# A nanobody interface on a DUF3455 domain-containing protein

The target is a DUF3455 domain-containing protein from Burkholderiaceae, possibly a single domain of it. The site consists of several strands and their adjoining loops.

Target sequence: MTLTASGVQNYSCEFDAQHQLGWVFKSPLATLYDASGHATVRHGAGPSWETEDGSRIVGHVLAQQPSETRASIPQLLLETHSTAGSGPLSAVRYVQRLHTVGGLAPTAPCSTEHQAGSSPYLADYVFYR

Starting nanobody (VHH) sequence: EVQLVESGGGLVQPGGSLTLSCAASGFTFSNYAMAWYRQAPGKKRELVAYITDDGGTRYMKSVKGRFTISRDNAKNSVYLQMNSLRAEDTAVYYCAALGYYTPTAYWGQGTLVTVSS

Here is the predicted structure of the unmutated complex.
Amino acid sequence: MTLTASGVQNYSCEFDAQHQLGWVFKSPLATLYDASGHATVRHGAGPSWETEDGSRIVGHVLAQQPSETRASIPQLLLETHSTAGSGPLSAVRYVQRLHTVGGLAPTAPCSTEHQAGSSPYLADYVFYR
Amino acid sequence: EVQLVESGGGLVQPGGSLTLSCAASGFTFSNYAMAWYRQAPGKKRELVAYITDDGGTRYMKSVKGRFTISRDNAKNSVYLQMNSLRAEDTAVYYCAALGYYTPTAYWGQGTLVTVSS
Repeated sequence: MTLTASGVQNYSCEFDAQHQLGWVFKSPLATLYDASGHATVRHGAGPSWETEDGSRIVGHVLAQQPSETRASIPQLLLETHSTAGSGPLSAVRYVQRLHTVGGLAPTAPCSTEHQAGSSPYLADYVFYR
Repeated sequence: EVQLVESGGGLVQPGGSLTLSCAASGFTFSNYAMAWYRQAPGKKRELVAYITDDGGTRYMKSVKGRFTISRDNAKNSVYLQMNSLRAEDTAVYYCAALGYYTPTAYWGQGTLVTVSS
């Protein structure tokens, strides 16, 4: 099953170990659309994917590759497990993030601790049993 | 009130070109990816192309290399340049706005493209 994501990568301005402010990745927030443009999956922190029917999976990154598009977040392979519900996602064990566009930290430096930054992105998510 | 208004459809011969336009109003344009979908007679609506607010693009396999999506954020407009048109491209073309932050989709009324000799 392949869905197209429209969303953001959320960042926060935080001090590092050298007391320098920088953008730190926090969470995605995206809507995944089927080929007919129907919103079918919400993508959020965890990372997680959830349907309206309440099936929910959470993943962790196994591997990454550079995007095919310059200035874009990497393509990913994730291993997942079900955390809620019975539905379209319940048997999913792997997710790929492919064809990524955008989503890198803002290029403007942040200047205030906990300042929020969001970067729009597109990707395909492929769901495997 | 949200509006998406498509224009530029029409009758064209195979191998020809058209430019579709979509004018948007009533929402914060930069919070949405813009897209073109199409629906041929007797078929389900399908994605054609997407574009992010900063100009990143993605195309579906059937149109890659022939179609170009673009947007003008100052004019709240999105465009689809269609080249090397084929009979299979005959469809009603819909402009869509797909929310980054919410599961909100807005749709235009559609514009008909007919590719026929």

Every structure and outcome here reflects a prediction model's view of the interface, not a laboratory measurement. Numbering is sequential along each chain rather than by an antibody scheme. All mutations are in the binder, and each variant is compared with the parent sequence, the best design so far.

## The binding loops and the strand surface

The first variant has valine in place of Ala33 in CDR1 and alanine in place of Thr104 in CDR3. The original residues graze target Ser6 and Tyr33, respectively. Predicted affinity is reduced. The model finds no reliable pose, a loss that such light contacts do not explain.

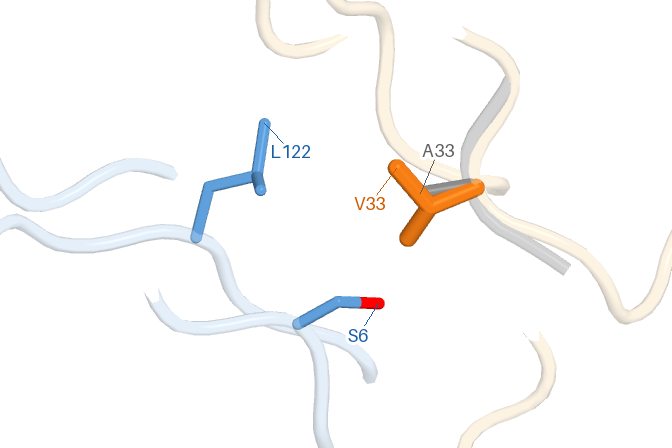
Valine (orange) in place of Ala33 (gray), overlaid on the parent's pose, with target Ser6 and Leu122 (blue). Dashes in these pictures mark polar contacts in a single prediction; a bond that most other predictions lack is treated as absent in the text.

Glutamate in place of Pro103 and valine in place of Thr104 alter residues that rest against target Arg42 and brush target Tyr33. This variant is predicted to bind far worse. It has no settled pose, possibly because the loop needs proline's rigidity or threonine's hydroxyl.

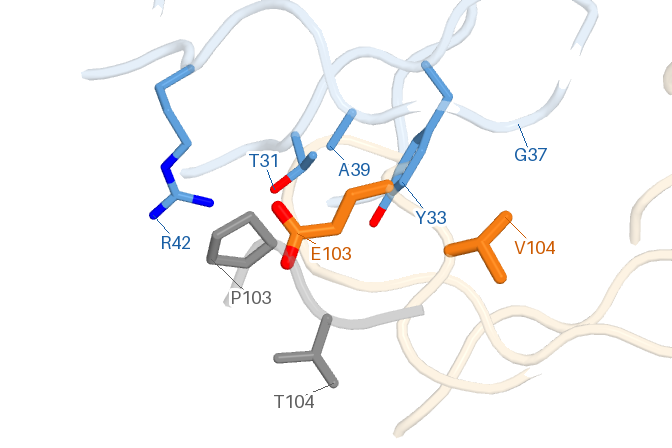
Glutamate in place of Pro103 and valine in place of Thr104, overlaid on the parent's pose, with target Tyr33 and Arg42.

Phenylalanine in place of both Asp53 and Leu98 changes a CDR2 contact with target Pro120 and a CDR3 residue that meets target Tyr33 while its backbone hydrogen-bonds to target Ser6. In silico, this is an upgrade, and it becomes the parent sequence. Phe53 makes no lasting contact, while Phe98 lies against target Tyr33 and Gly37. Binder Tyr100 loses target Ser6, but binder Arg45 bonds to the target Ser36 backbone, and binder Thr52 and Asp54 reach target Pro120. These added contacts may explain the gain.

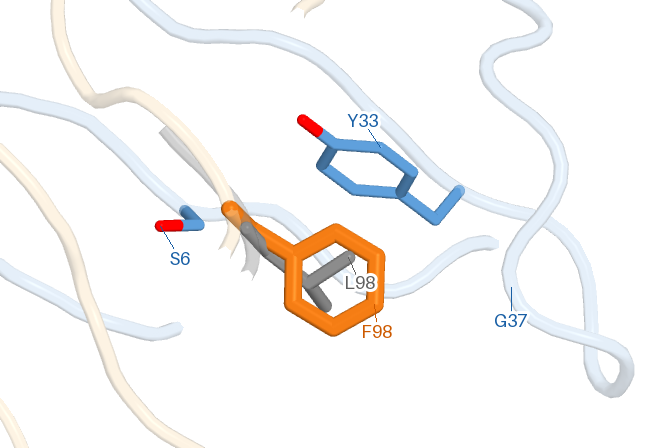
Phenylalanine in place of Leu98, with target Ser6, Tyr33 and Gly37.

## Around target Pro120 and Leu122

Valine in place of Tyr50 and glycine in place of Asp54 trim side chains that meet target Thr4 and Leu122, and target Pro120, respectively. Computed affinity is greatly reduced. No dependable pose emerges, suggesting that this parent cannot spare that CDR2 packing.

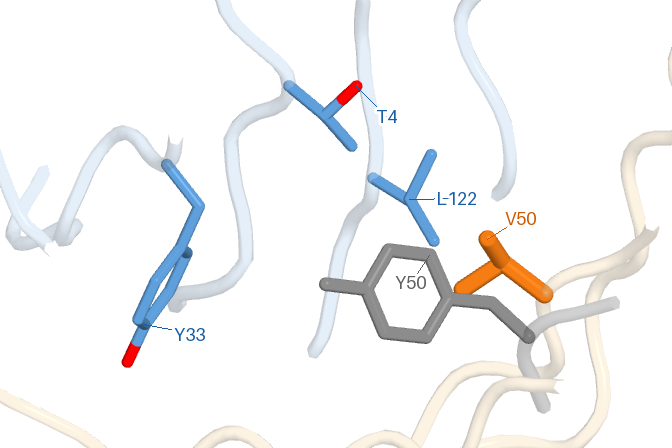
Valine in place of Tyr50, with target Thr4, Tyr33 and Leu122.

Glycine in place of Asp54, which contacts target Pro120, is next paired with proline in place of Gly99, which skims target Ser6 and Tyr33. The variant is expected to bind much worse. Its placement is uncertain, and proline may forbid a backbone shape that glycine allows.

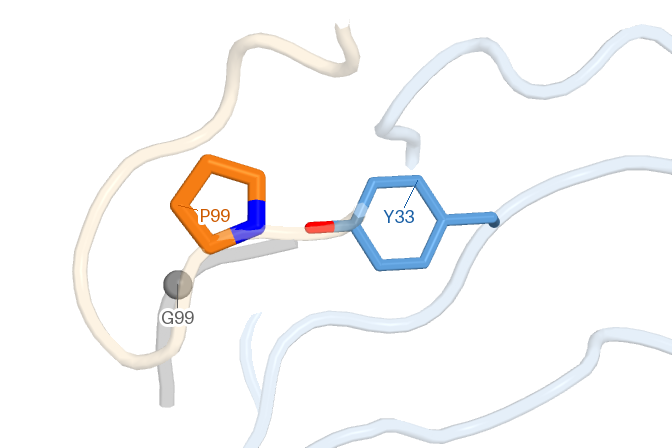
Proline in place of Gly99, with target Tyr33.

Tryptophan in place of Tyr100 and alanine in place of Pro103 change the ring covering target Gly7, Val8 and Pro120 and the contact with target Arg42. The model indicates a large downgrade. It cannot place the binder confidently, perhaps because tryptophan is too bulky or alanine loosens the loop.

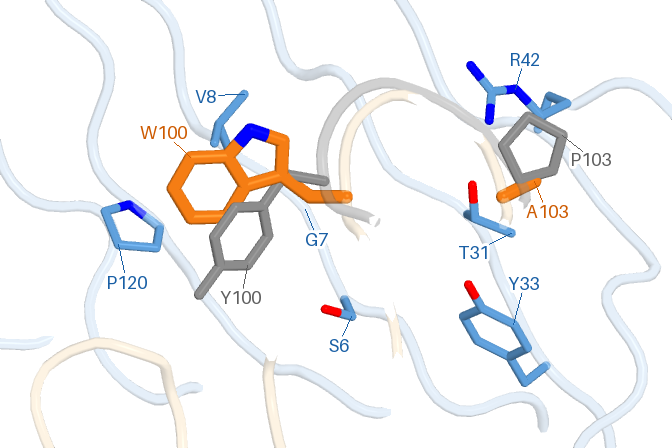
Tryptophan in place of Tyr100 and alanine in place of Pro103, with target Gly7, Val8, Arg42 and Pro120.

## Binder position 98 and CDR2

Lysine in place of Tyr50 and arginine in place of Phe98 put charges where rings meet target Thr4 and Leu122, and target Tyr33 and Gly37. Predicted affinity is about unchanged, and the parent sequence stays. The pose differs, however: Lys50 forms a salt bridge with target Glu79, and Arg98 grazes target Leu62, Ala63, Leu77 and Tyr94. The result therefore does not show that the original site accepts these charges.

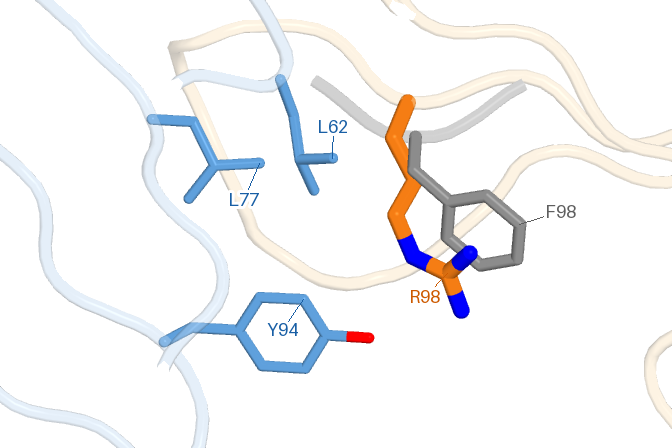
Arginine in place of Phe98, with the parent overlaid on the new pose beside target Leu62, Leu77 and Tyr94.

The next variant has leucine in place of Met34, asparagine in place of Gly56 and leucine in place of Phe98. Met34 has no stable target contact, Gly56 brushes target Val101 and Leu122, and Phe98 meets target Tyr33 and Gly37. Modelled binding is far worse. Leu34 remains uninvolved, Asn56 rests on target Val101, and Leu98 keeps only target Tyr33. Binder Thr52 and Asp54 both lose target Pro120, which may account for the decline.

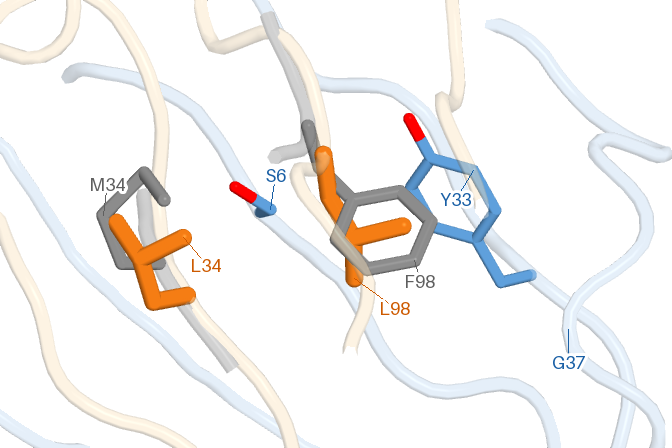
Leucine in place of both Phe98 and Met34, with target Ser6, Tyr33 and Gly37.

Valine in place of Tyr50, glycine in place of Asp54 and leucine in place of Phe98 together alter contacts with target Thr4, Leu122, Pro120, Tyr33 and Gly37. The prediction is a large upgrade, and all three mutations enter the parent sequence. Val50 sits against target Leu122, Gly54 skims target Pro120, and Leu98 meets target Tyr33 and regains its backbone bond to target Ser6.

Only Leu98 separates this variant from the earlier one with Val50 and Gly54, so leucine is decisive in that background. Because it does not rescue the variant with Leu34 and Asn56, its value probably depends on how the other loops sit.

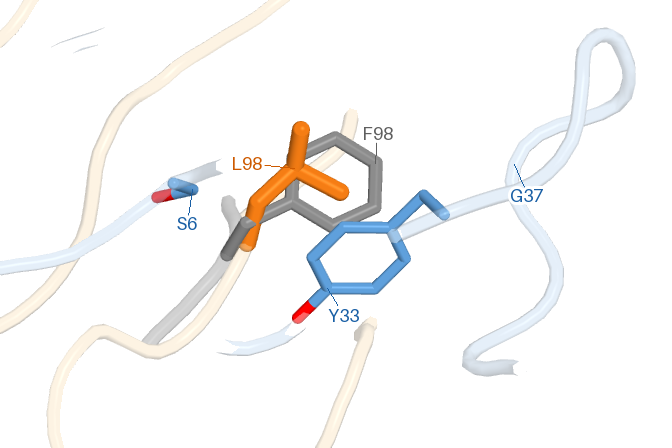
Leucine in place of Phe98, with target Ser6, Tyr33 and Gly37.

Valine in place of Ala33 is combined with aspartate in place of both Gly56 and Arg58. Ala33 grazes target Ser6 and Leu122, and Gly56 target Val101 and Leu122, while Arg58 lies against the latter pair and forms a salt bridge with target Asp124. Computed affinity falls sharply. Val33 and Asp56 contact target Ser6 and Val101, but Asp58 has only glancing contacts, and binder Arg45 and Tyr101 lose target Ser36 and Val8. Trading the salt bridge for negative charge near target Asp124 is a likely cause.

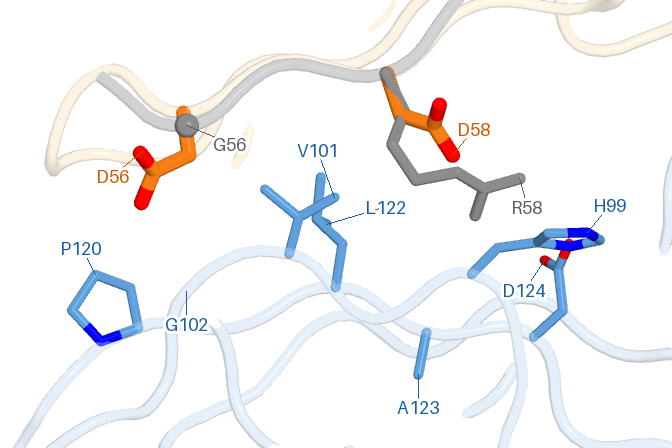
Aspartate in place of both Arg58 and Gly56, with target Val101, Leu122 and Asp124.

## CDR3 along target Ser6 and Tyr33

Tyrosine in place of Leu98 and leucine in place of Tyr100 change one residue contacting target Ser6 and Tyr33 and another covering target Ser6, Gly7, Val8 and Pro120. The variant is predicted to bind far worse. It lacks a reliable pose, as does Phe98 alongside Val50 and Gly54, suggesting that a ring at 98 suits this background poorly.

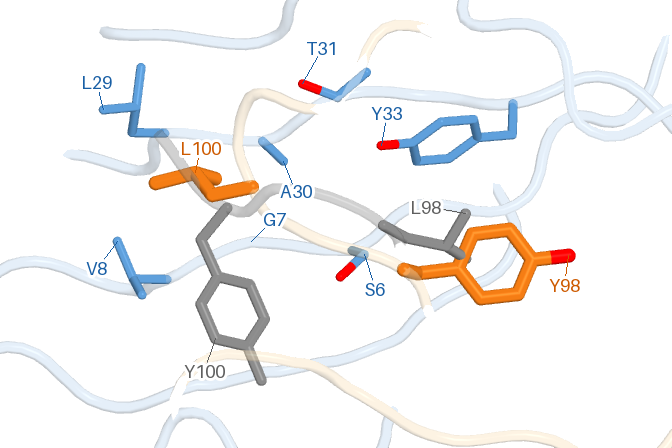
Leucine in place of Tyr100 and tyrosine in place of Leu98, with target Ser6, Gly7, Val8 and Tyr33.

Isoleucine in place of Leu98 and tyrosine in place of Thr104 affect two partners of target Tyr33, the first through packing and the second through a backbone hydrogen bond. In silico, this is a large downgrade. Ile98 preserves leucine's contacts, but Tyr104 loses the bond. Binder Gly99 and Tyr100 gain contacts along target Leu29 to Thr31, while CDR3 packing is lost at target Pro120, Val8 and Arg42, so the loop appears to sit less favorably.

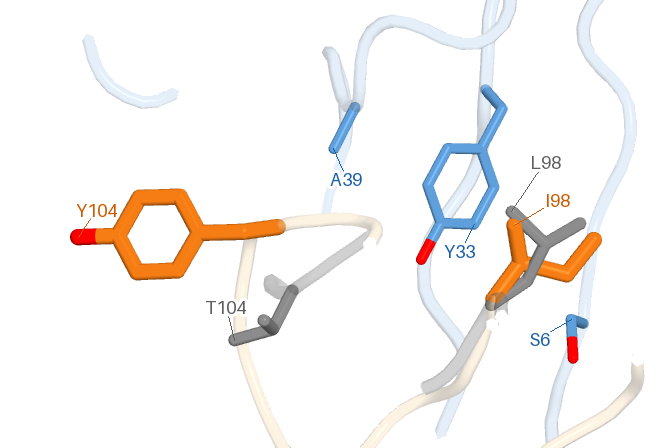
Isoleucine in place of Leu98 and tyrosine in place of Thr104, with target Ser6, Tyr33 and Ala39.

## The CDR2 and CDR3 flanks

Aspartate in place of Gly54, valine in place of Arg58 and proline in place of Thr102 come next. Gly54 brushes target Pro120, Arg58 pairs with target Asp124, and Thr102 skims target Thr31, Tyr33 and Arg42. Predicted affinity is greatly reduced. The pose is unresolved, consistent with a need for the salt bridge, although no mutation is isolated.

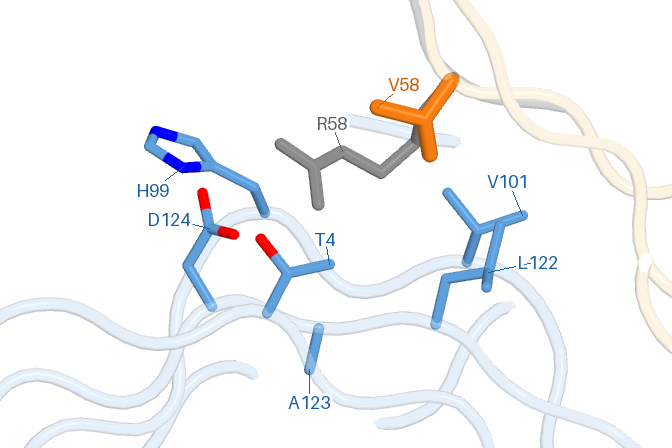
Valine in place of Arg58, overlaid on the parent's pose, with target Val101, Leu122 and Asp124.

Tyrosine in place of Val50, aspartate in place of Phe53 and serine in place of Ala105 alter packing against target Leu122 and faint contacts with target Pro120, Tyr33 and Gly37. The variant is expected to bind much worse. No clear pose results. Tyr50 and Asp53 both occur in the starting design, so their effect may depend on Gly54, or Ser105 may be responsible.

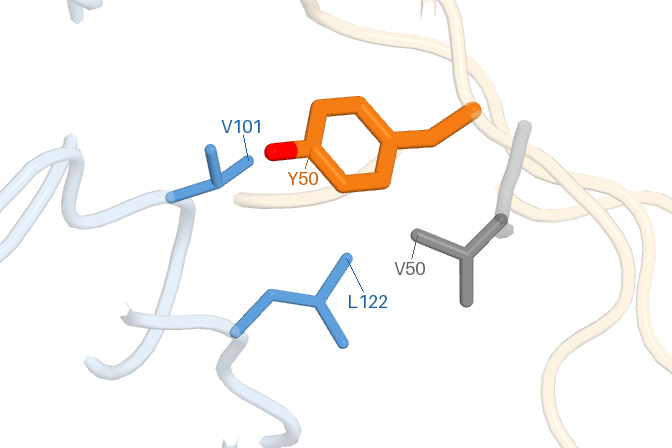
Tyrosine in place of Val50, with target Val101 and Leu122.

Tryptophan in place of Leu98, phenylalanine in place of Gly99 and tyrosine in place of Pro103 replace residues that engage target Ser6, Tyr33 and Arg42. The computed result is a large downgrade. The pose shifts, with Trp98 on target Pro120, Phe99 lacking a steady partner and Tyr103 grazing target Ser118. Binder Thr52 and Tyr101 lose target Pro120 and Val8. Three large rings probably cannot fit the original arrangement.

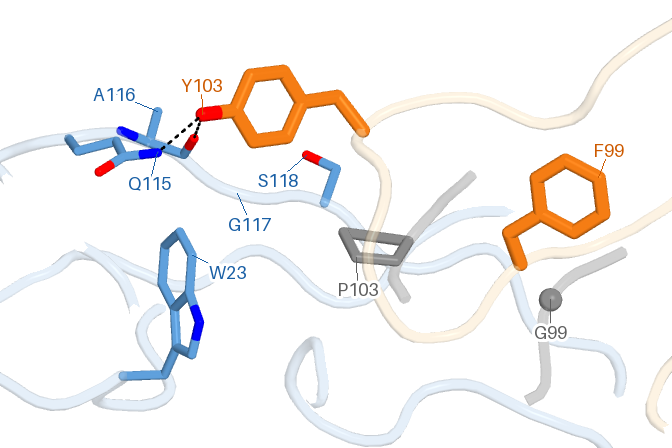
Tyrosine in place of Pro103 and phenylalanine in place of Gly99, with the parent overlaid on the new pose beside target Trp23 and Ser118.

Another variant carries methionine in place of Gly56, phenylalanine in place of Tyr101 and glutamate in place of Pro103. Gly56 brushes target Val101 and Leu122, Tyr101 covers target Val8 and Leu29, and both Tyr101 and Pro103 engage target Arg42. Modelled affinity drops steeply. Met56 meets target Val101 and Gly102, Phe101 retains only target Leu29, and Glu103 lies near target Glu52. Charge repulsion and lost CDR3 contacts plausibly outweigh the added packing.

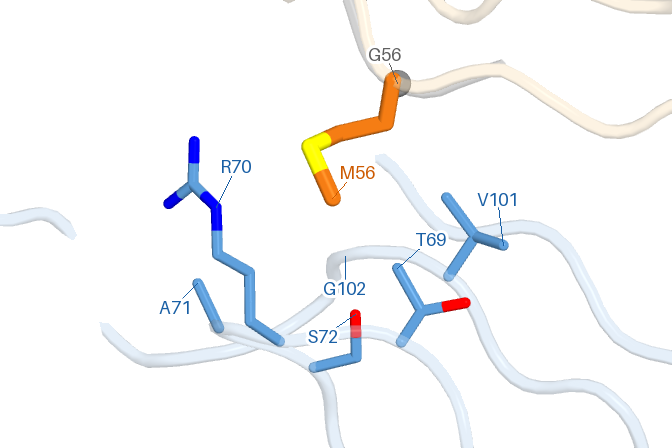
Methionine in place of Gly56, with target Val101 and Gly102.

Isoleucine in place of Gly54, leucine in place of Tyr100 and tryptophan in place of Pro103 alter contacts with target Pro120, Ser6 to Val8, and Arg42. This variant is predicted to bind worse. Ile54 meets target Pro120, Leu100 keeps target Gly7 and Val8 and bonds through its backbone to target Thr31, and Trp103 spreads over target Arg42 and its surroundings. Binder Leu98 loses its bond to target Ser6 and binder Tyr101 leaves target Val8, losses that may matter more than the new contacts.

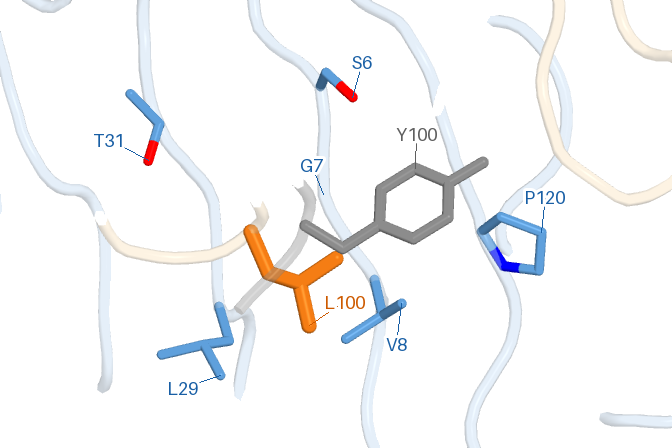
Leucine in place of Tyr100, with target Gly7, Val8, Thr31 and Pro120.

Tyrosine in place of Val50, methionine in place of Leu98 and serine in place of Thr102 change contacts with target Leu122, Ser6 and Tyr33, and light ones with target Thr31 and Arg42. The model indicates a large downgrade. Met98 reproduces leucine's contacts, Ser102 stays peripheral, and Tyr50 adds target Thr4. Binder Arg58 trades target Leu122 for target His99, and binder Thr52 and Tyr100 lose target Pro120. The larger residue at 50 may hold this parent's loops away from that strand.

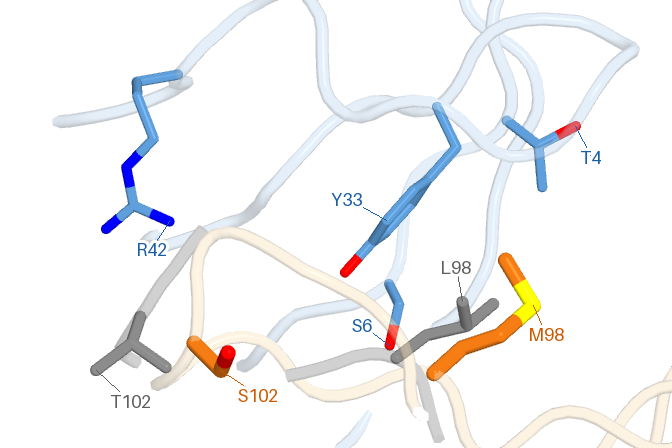
Methionine in place of Leu98 and serine in place of Thr102, with target Ser6, Tyr33 and Arg42.

## The whole interface

The best design has valine in place of Tyr50, phenylalanine in place of Asp53 and glycine in place of Asp54, with Leu98 restored. It has a confidently modelled interface and is predicted to bind far better than the starting nanobody.

Final sequence: EVQLVESGGGLVQPGGSLTLSCAASGFTFSNYAMAWYRQAPGKKRELVAVITFGGGTRYMKSVKGRFTISRDNAKNSVYLQMNSLRAEDTAVYYCAALGYYTPTAYWGQGTLVTVSS

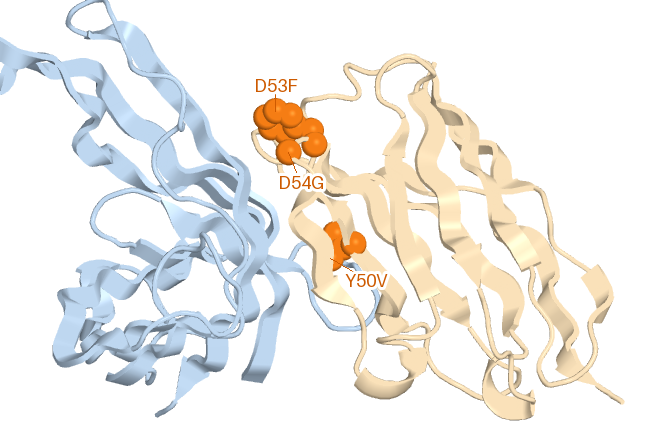
The final complex, with the target pale blue, the binder pale orange and side chains that differ from the start as orange spheres.

In CDR3, the predictions favor Leu98 against target Tyr33, aromatic Tyr100 and Tyr101 around target Val8, and compact Pro103 against target Arg42. Backbone hydrogen bonds from binder positions 98, 99, 101 and 104 suggest that loop shape matters alongside side-chain chemistry. Binder framework residues Tyr37, Arg45 and Trp107 hold the target loop at Ser36 and Gly37.

In CDR2, they favor small, hydrophobic Val50 on target Leu122, in combination with Phe53, Gly54 and CDR3's Leu98, as well as Thr52 against target Pro120 and positively charged Arg58 facing target Asp124. Although mostly drawn from combined mutations, the predictions argue against acidic residues at binder positions 58 and 103, replacing Gly99, placing a ring at 98 alongside the trimmed CDR2, and gaining peripheral contacts at the expense of those with target Val8 and Pro120.